Mutating a minibinder against a START domain-containing protein

The target was a START domain-containing protein from an unclassified Pseudoalteromonas.

Target sequence: MYYQSHSDNTFEVKAQMSVKGVSTNEFLELLSDTDAAPQWLENISQVKVIKHISPPENLVYSYFNSPWPVRDRDRDSITYSCYSQLTANKSQLLISARPNKQPKNNGVIRITTLNARWLLSEDKGRLDIEYQVYALPDGAIPT

Starting binder sequence: SKEERIKTLANIIEEFEEKLEKQIEEDYEKEKPYSKDEEALKKKYEEKVELAKLALKIINVSK

Co-folded model of the target and the binder:
């Protein structure tokens, strides 16, 4: 049990998969290439580290295009990310929205409520990947 | 090769998008019979799917 209370709009979803022949470091190296991200991630046109807070901690700006033919407004996010080595073969990446770290952009919807976690485990030549995301609107709204 | 590794990562992300969407859609189907406003409920769950997919694309880390 990981949620104690939820507003009517909160949700938590979790998925996992296992892949052969990919190490934690290979996975993370590809994820860290923010200049290349628009080339392989659908509907993202910019990912930029806007602050290197400390070696495992970054503040990241992401810009998401509204999918054609939908003409809804584009979205952006400012996220805090923190990498942790939990054990010799298990790593964690925590991601949480920090919507007030930069001014809003006209005509762009700022994502205000997002918390996500990657868990990466290596075992016997396999990489086990778990991803969990939850939105907590009541808990994420600044006072 | 780098191209093959990028393709592998893109496939991993796509698979996660499908898994998360399926889970959210299953939750929608469980709630749908009890809804007083099916169109509002559908919008609510579409927004959850969109947010879950956007979250997968926020994947920058420096080690």
């Amino acid at each position: 049990m990981y949620y104690q209370s939820h507003s009517d709009n909160t949700f938590e979803v979790k998925a996992q998969m296992s892949v052969k022949g990919v190490s934690t470091n290979e996975f993370l190296e590809l994820l860290s290439d923010t200049d290349a991200a628009p080339q392989w991630l659908e509907n993202i046109s910019q990912v930029k580290v806007i602050k290197h807070i400390s070696p495992p901690e970054n503040l990241v700006y992401s810009y998401f295009n509204s999918p054609w033919p939908v003409r809804d407004r584009d979205r952006d996010s400012i996220t805090y990310s923190c990498y942790s080595q939990l054990t010799a073969n298990k790593s964690q990446l925590l991601i949480s929205a920090r919507p007030n770290k930069q001014p809003k952009n006209n005509g762009v919807i700022r994502i205000t409520t997002l918390n996500a976690r990657w868990l990466l485990s290596e075992d016997k030549g396999r990489l086990d990947i778990e991803y969990q995301v939850y939105a907590l609107p009541d808990g994420a709204i600044p006072t | 090769s780098k191209e093959e590794r990028i393709k592998t990562l893109a496939n991993i992300i796509e698979e996660f998008e499908e898994k998360l969407e399926k889970q959210i859609e299953e939750d929608y189907e469980k709630e749908k019979p009890y809804s007083k406003d099916e169109e509002a409920l559908k919008k609510k769950y579409e927004e959850k799917v969109e947010l879950a997919k956007l979250a997968l694309k926020i994947i920058n880390v420096s080690k």

All structures here were computed, so every effect on binding is a prediction and not a measurement.

Mutant 1. The starting binder, the first baseline, received p.Leu56Phe/p.Ile58Ala/p.Lys63Asn. In helix 2, Leu56 had packed against target Trp118 and Tyr131. In the tail beyond, Ile58 had contacted target Phe64, Thr79 and Leu114, while Lys63 grazed Asn25. Predicted binding was greatly reduced. Phe56 kept only Tyr131 and lost the backbone hydrogen bond to it, and Ala58 and Asn63 hardly reached the target. Lost hydrophobic packing at 56 and 58 was the likely cost.

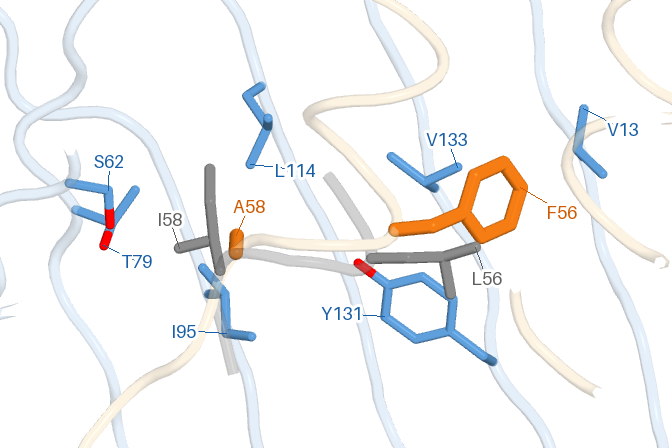
Binder p.Ile58Ala and p.Leu56Phe near target Thr79, Ile95, Leu114 and Tyr131, with old side chains gray, new ones orange and target residues blue. Dashes in these pictures mark polar contacts in a single prediction; only those that persist from model to model count as bonds in the text.

Mutant 2. Next came p.Phe16Leu/p.Ile59Gln. Phe16, in helix 1, had lain against target Ala15, Gln16, Met17, Trp118, Ile129 and Tyr131, and tail residue Ile59 against Leu31, Trp40, Leu41 and Trp118. The mutant ranked higher and became the baseline. Leu16 retained Ala15, Met17 and Trp118, while Gln59 kept Leu31 and Leu41 and reached Ala37 and Val47. Less bulky or unbranched side chains may have fitted more comfortably, but neither mutation was tested alone.

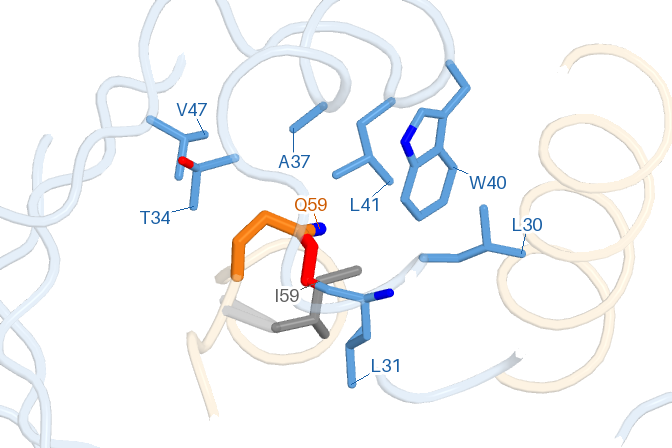
Binder p.Ile59Gln among target Leu31, Ala37, Trp40, Leu41 and Val47.

Mutant 3. In p.Leu20Met/p.Ser62Ala, helix 1 residue Leu20 had covered target Val13, Lys14, Ala15 and Tyr131, and Ser62 in the tail had touched Tyr83. Predicted binding was essentially unchanged, and the baseline stayed. Met20 held Val13 and Tyr131, perhaps the hydrophobic contacts that mattered most. Ala62 kept Tyr83 and added a backbone hydrogen bond to target Ser32.

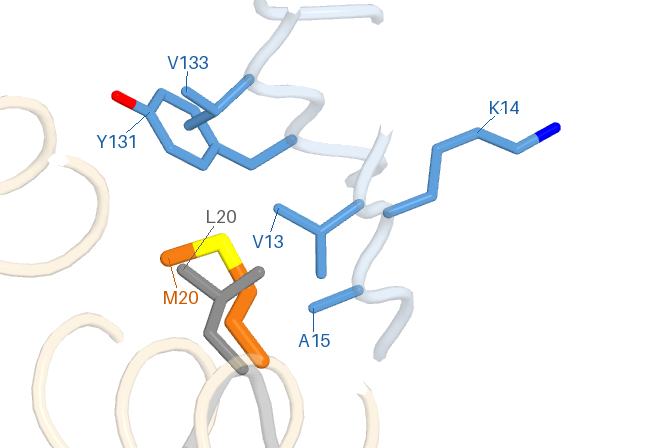
Binder p.Leu20Met beside target Val13, Lys14, Ala15 and Tyr131.

Mutant 4. The pair p.Ile12Trp/p.Lys57Asn altered both helices. Ile12 had nestled among target Met17, Phe27 and Ile129, while Lys57 had run along Leu41 and Ile44 and hydrogen-bonded to the Glu42 backbone. The mutant ranked far lower and was dropped. The binder shifted, Trp12 traded Phe27 for Trp118, and Asn57 touched only Phe64. The indole was probably too large for its site, and asparagine too short to replace lysine.

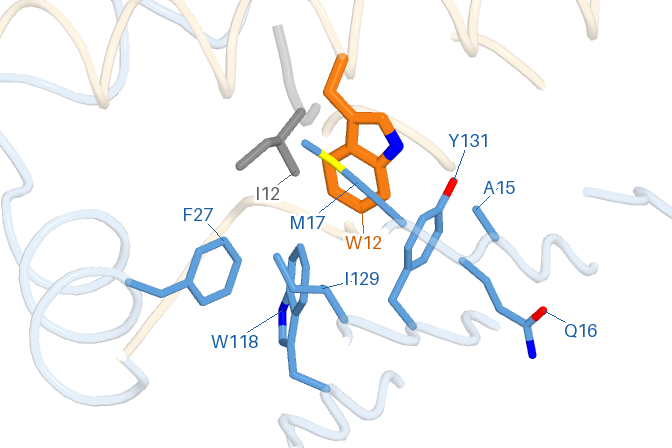
Binder p.Ile12Trp with target Met17, Phe27, Trp118 and Ile129.

Mutant 5. Before p.Arg5Met/p.Ile12Val/p.Glu50Leu, Arg5 in helix 1 had rested on target Leu30, Ile12 had contacted Met17, Phe27 and Ile129, and Glu50 in helix 2 had formed a salt bridge with Arg75. Predicted affinity was lower, so the baseline stood. Met5 moved to target Val22, Val12 kept the same partners, and Leu50 lay against Pro67 and Arg75. The lost charge pair or looser filling by valine could explain the drop.

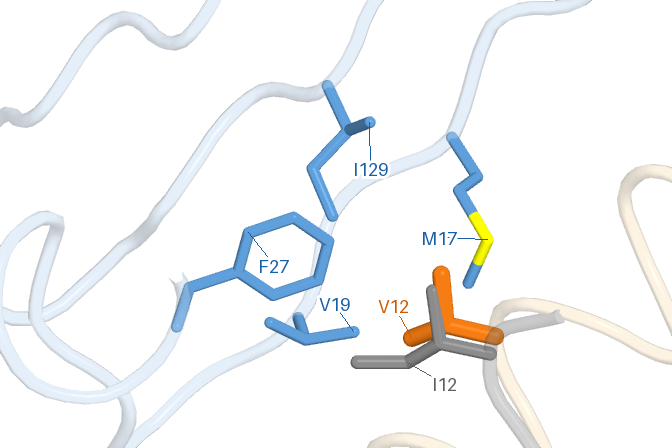
Binder p.Ile12Val facing target Met17, Val19, Phe27 and Ile129.

Mutant 6. The single mutation p.Ile24His replaced a helix 1 residue that had packed on target Val13. It was predicted to diminish binding and was not kept. His24 still touched Val13, so no lost contact accounted for the result. A polar ring probably suited this nonpolar strand residue less well than isoleucine did.

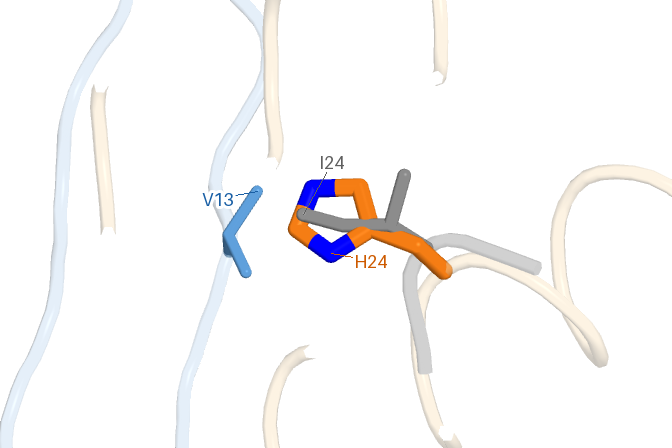
Binder p.Ile24His next to target Val13.

Mutant 7. This mutant carried p.Ala10Gln/p.Ala55Leu/p.Lys57Gln. Ala10 in helix 1 had touched target Trp40. In helix 2, Ala55 had contacted Leu114 and made a backbone hydrogen bond to Tyr131, while Lys57 had engaged Leu41, Glu42 and Ile44. It was inferior by the score and was set aside. Gln10 kept Trp40, Leu55 added Val133 but lost its hydrogen bond, and Gln57 retained only Leu41. Binder Ile58 also left Leu114, suggesting that leucine crowded the site.

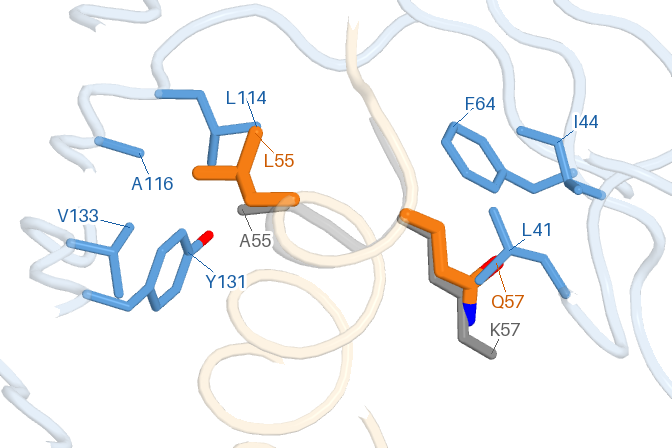
Binder p.Lys57Gln and p.Ala55Leu near target Leu41, Ile44, Leu114, Tyr131 and Val133.

Mutant 8. With p.Ala55Ser, a hydroxyl was added to the small residue beside target Leu114 and Tyr131. Predicted binding was improved, and this became the baseline. Ser55 preserved the packing and backbone hydrogen bond of alanine and added a side-chain hydrogen bond to Tyr131, although binder Leu56 lost its backbone bond to that tyrosine. Serine probably supplied a polar partner without taking much more room.

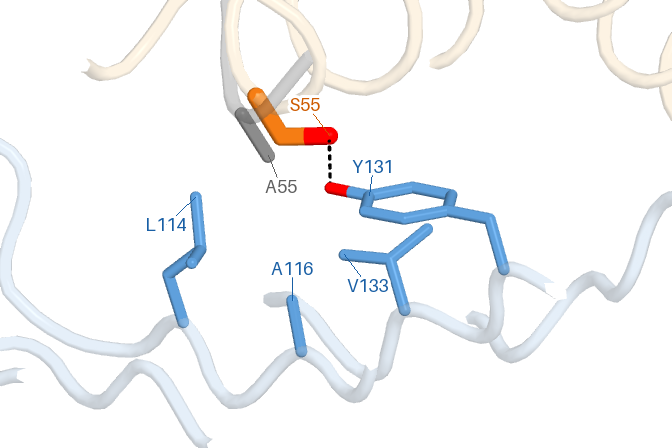
Binder p.Ala55Ser with target Leu114, Ala116, Tyr131 and Val133.

Mutant 9. Both mutations in p.Arg5Ile/p.Leu16Glu fell in helix 1, where Arg5 had contacted target Leu30, and Leu16 had contacted Ala15, Met17 and Trp118. Predicted affinity was much lower, and the baseline held. In a shifted pose, Ile5 met target Val22 and Glu26, Glu16 kept only Ala15, and binder Ile12 left Phe27 and Ile129. Placing a charge against a hydrophobic surface was the likeliest cause.

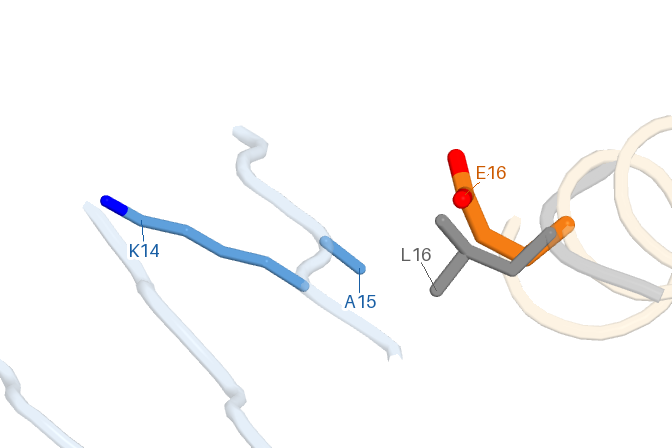
Binder p.Leu16Glu near target Lys14 and Ala15, with the old binder superposed on the new pose.

Mutant 10. The set p.Leu16Ala/p.Leu20Gly/p.Lys44Val replaced the leucines covering target Val13 through Ala15, Met17, Trp118 and Tyr131, plus a helix 2 lysine that had brushed Asn9. The mutant was far inferior by the score and was discarded. Ala16 touched only target Met1, while Gly20 and Val44 made glancing contacts. Removing both leucines probably hollowed out the interface, and glycine may also have destabilized helix 1.

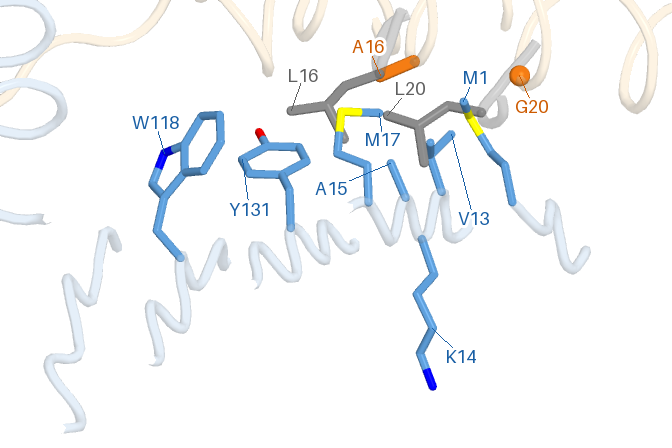
Binder p.Leu16Ala and p.Leu20Gly with target Met1, Val13, Ala15, Met17, Trp118 and Tyr131.

Mutant 11. In p.Ile6His/p.Leu20Met/p.Leu54Met, Ile6 in helix 1 had touched target Trp40, Leu20 had covered Val13 through Ala15 and Tyr131, and Leu54 in helix 2 had met Phe64 and Arg75. The mutant ranked about level with the baseline, which remained. His6 added Leu30 and hydrogen-bonded to Asp33 and Trp40, Met20 kept Val13 and Tyr131, and Met54 kept its partners. The new bonds may only have repaid the cost of taking histidine out of water.

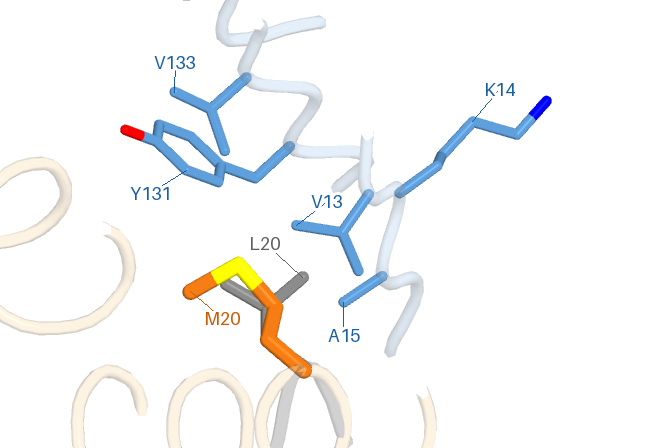
Binder p.Leu20Met against target Val13, Ala15, Tyr131 and Val133.

Mutant 12. The mutations p.Arg5Gly/p.Gln23Ile lay far apart on helix 1. Arg5 had leaned on target Leu30, and Gln23 had packed on Val13 and hydrogen-bonded to the Lys14 backbone. Predicted binding was reduced, and neither was carried forward. The binder moved, leaving both new residues with only marginal contact. Glycine may have loosened the start of the helix, while the short, branched isoleucine reached Val13 poorly.

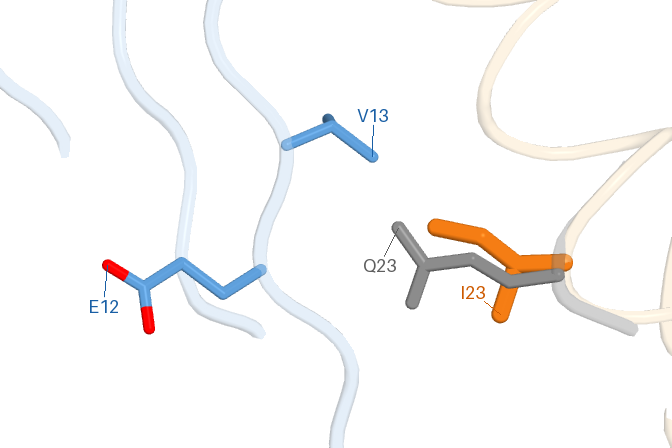
Binder p.Gln23Ile near target Glu12 and Val13, with the old binder superposed on the new pose.

Mutant 13. Helix 1 then received p.Lys19Thr/p.Ile24Glu. Lys19 had lain along target Ala15 and Gln16, and Ile24 against Phe11 and Val13. The pair was predicted to diminish binding sharply and was rejected. Thr19 kept only Ala15 and Glu24 only Val13, and helix 2 lost contacts with target Phe11, Ala135 and Pro137. As with histidine earlier, a polar residue at 24 probably fitted badly, though threonine may have contributed.

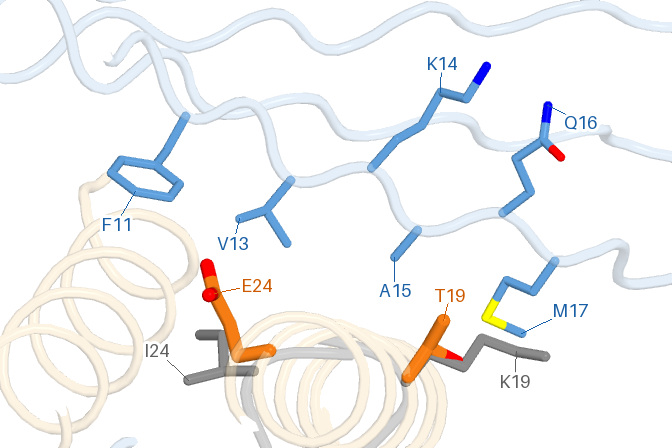
Binder p.Lys19Thr and p.Ile24Glu along target Phe11, Val13, Ala15 and Gln16.

Mutant 14. For p.Gln23Met/p.Gln59Tyr, Gln23 had engaged target Val13 and the Lys14 backbone, and Gln59 had touched Ala37 and Val47. Predicted affinity was about the same, so the baseline was retained. Met23 kept Val13 without the hydrogen bond. Tyr59 additionally spread over target Leu31 through Thr34 and hydrogen-bonded to the Leu30 and Asp33 backbones. The changes may have cancelled, or both positions may simply have been tolerant.

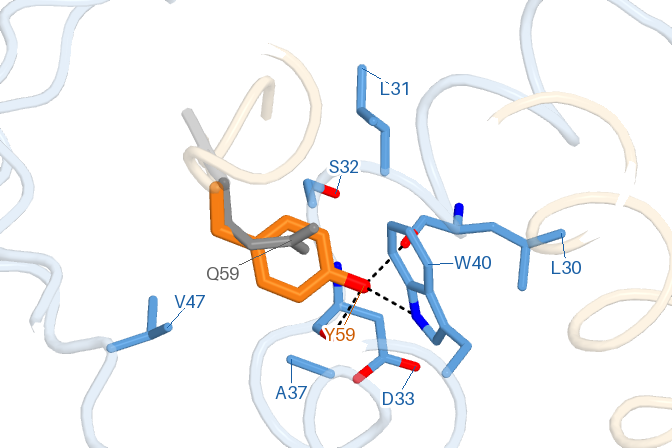
Binder p.Gln59Tyr among target Leu30, Leu31, Ser32, Asp33, Ala37 and Val47.

Mutant 15. The combination p.Ile12Met/p.Ala52Trp/p.Leu56Ala changed Ile12, which had sat among target Met17, Val19, Phe27 and Ile129, and helix 2 residues Ala52 and Leu56, which had contacted Phe11 and the Trp118 and Tyr131 rings, respectively. It ranked far lower and was abandoned. No reliable binding arrangement emerged, so its contacts could not be read. Crowding at 52 and a cavity at 56 were plausible causes.

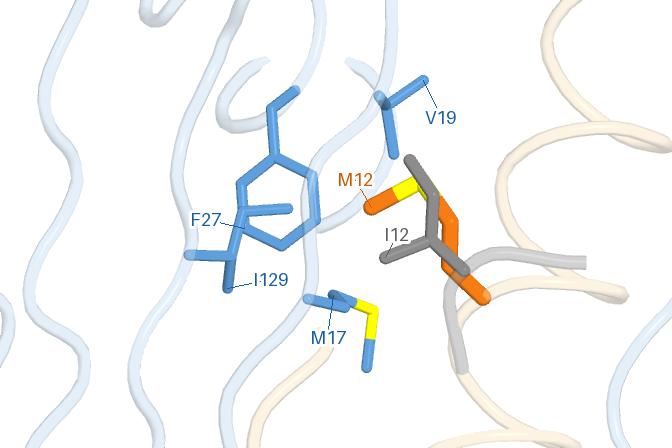
Binder p.Ile12Met at the site formed by target Met17, Val19, Phe27 and Ile129.

Mutant 16. Here p.Leu54Met was tested alone, at the position that had packed on target Phe64 and Arg75. Predicted binding was effectively unchanged, and the baseline stayed. Met54 touched the same residues, suggesting that either medium-sized hydrophobic side chain served.

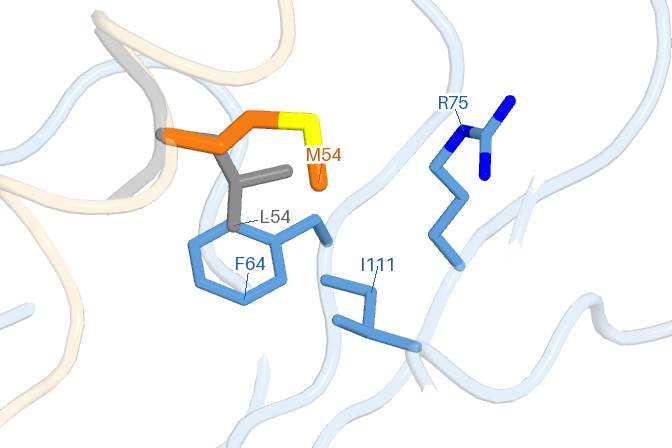
Binder p.Leu54Met beside target Phe64, Arg75 and Ile111.

Mutant 17. All of p.Lys44Asn/p.Leu51Met/p.Leu54Met lay in helix 2. Lys44 had grazed target Asn9, Leu51 had contacted Phe11, Ile111, Ala135 and Pro137, and Leu54 had met Phe64 and Arg75. The mutant was superior by the score and became the baseline. Asn44 skimmed Pro137, Met51 touched Phe11, Pro137 and Gly139, and Met54 kept Phe64. Binder Glu47 gained contacts with target Arg71 and Pro137. Since p.Leu54Met alone had been neutral, the gain probably involved 44 or 51, perhaps by seating helix 2 better against these loops.

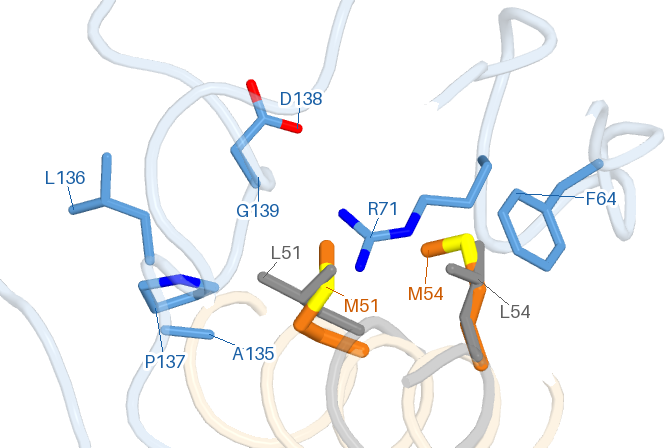
Binder p.Leu51Met and p.Leu54Met near target Phe64, Arg71, Pro137 and Gly139.

Mutant 17 was the best design overall, carrying p.Phe16Leu/p.Lys44Asn/p.Leu51Met/p.Leu54Met/p.Ala55Ser/p.Ile59Gln. It ranked far higher than the start, and its interface was predicted with confidence.

Final binder sequence: SKEERIKTLANIIEELEEKLEKQIEEDYEKEKPYSKDEEALKKNYEEKVEMAKMSLKIQNVSK

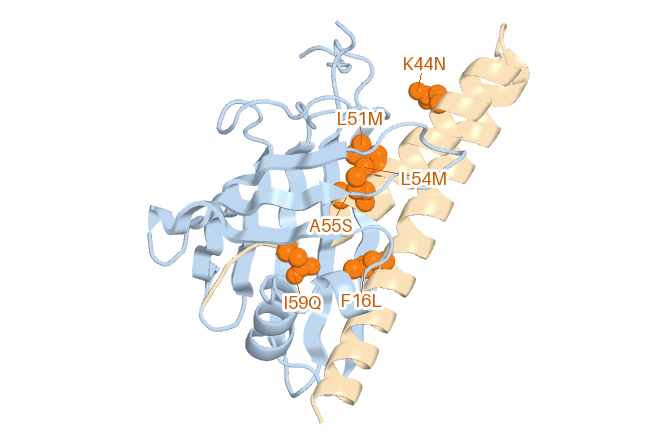
The final complex, with the target pale blue, the binder pale orange and side chains that differ from the start as orange spheres.

The predictions favored a binder whose helix 1 laid medium-sized hydrophobic side chains along the target: Leu9 and Ile13 at target Trp40, Ile12 at Met17 and Phe27, Leu16 at Met17 and Trp118, leucine or methionine 20 at Val13 and Tyr131, and Ile24 at Val13. From helix 2 and the tail, they favored Met51 at target Phe11 and Pro137, leucine or methionine 54 at Phe64, Leu56 at Trp118 and Tyr131, and Ile58 at Phe64 and Leu114. Position 55 did best with a small hydroxyl side chain bonding to target Tyr131. The best design also kept long, charged residues, with Arg5 paired to target Glu29, Glu50 paired to Arg71, and Lys57 along Leu41 and Ile44.

The predictions disfavored polar or charged residues at binder positions 16 and 24, much added bulk at 12, 52 or 55, and truncation at 16, 20, 56 or 58. Most of these warnings came from combined mutations, and only p.Ile24His was isolated. Positions 6, 59 and 62 appeared more forgiving, although extra contacts there brought no net predicted gain.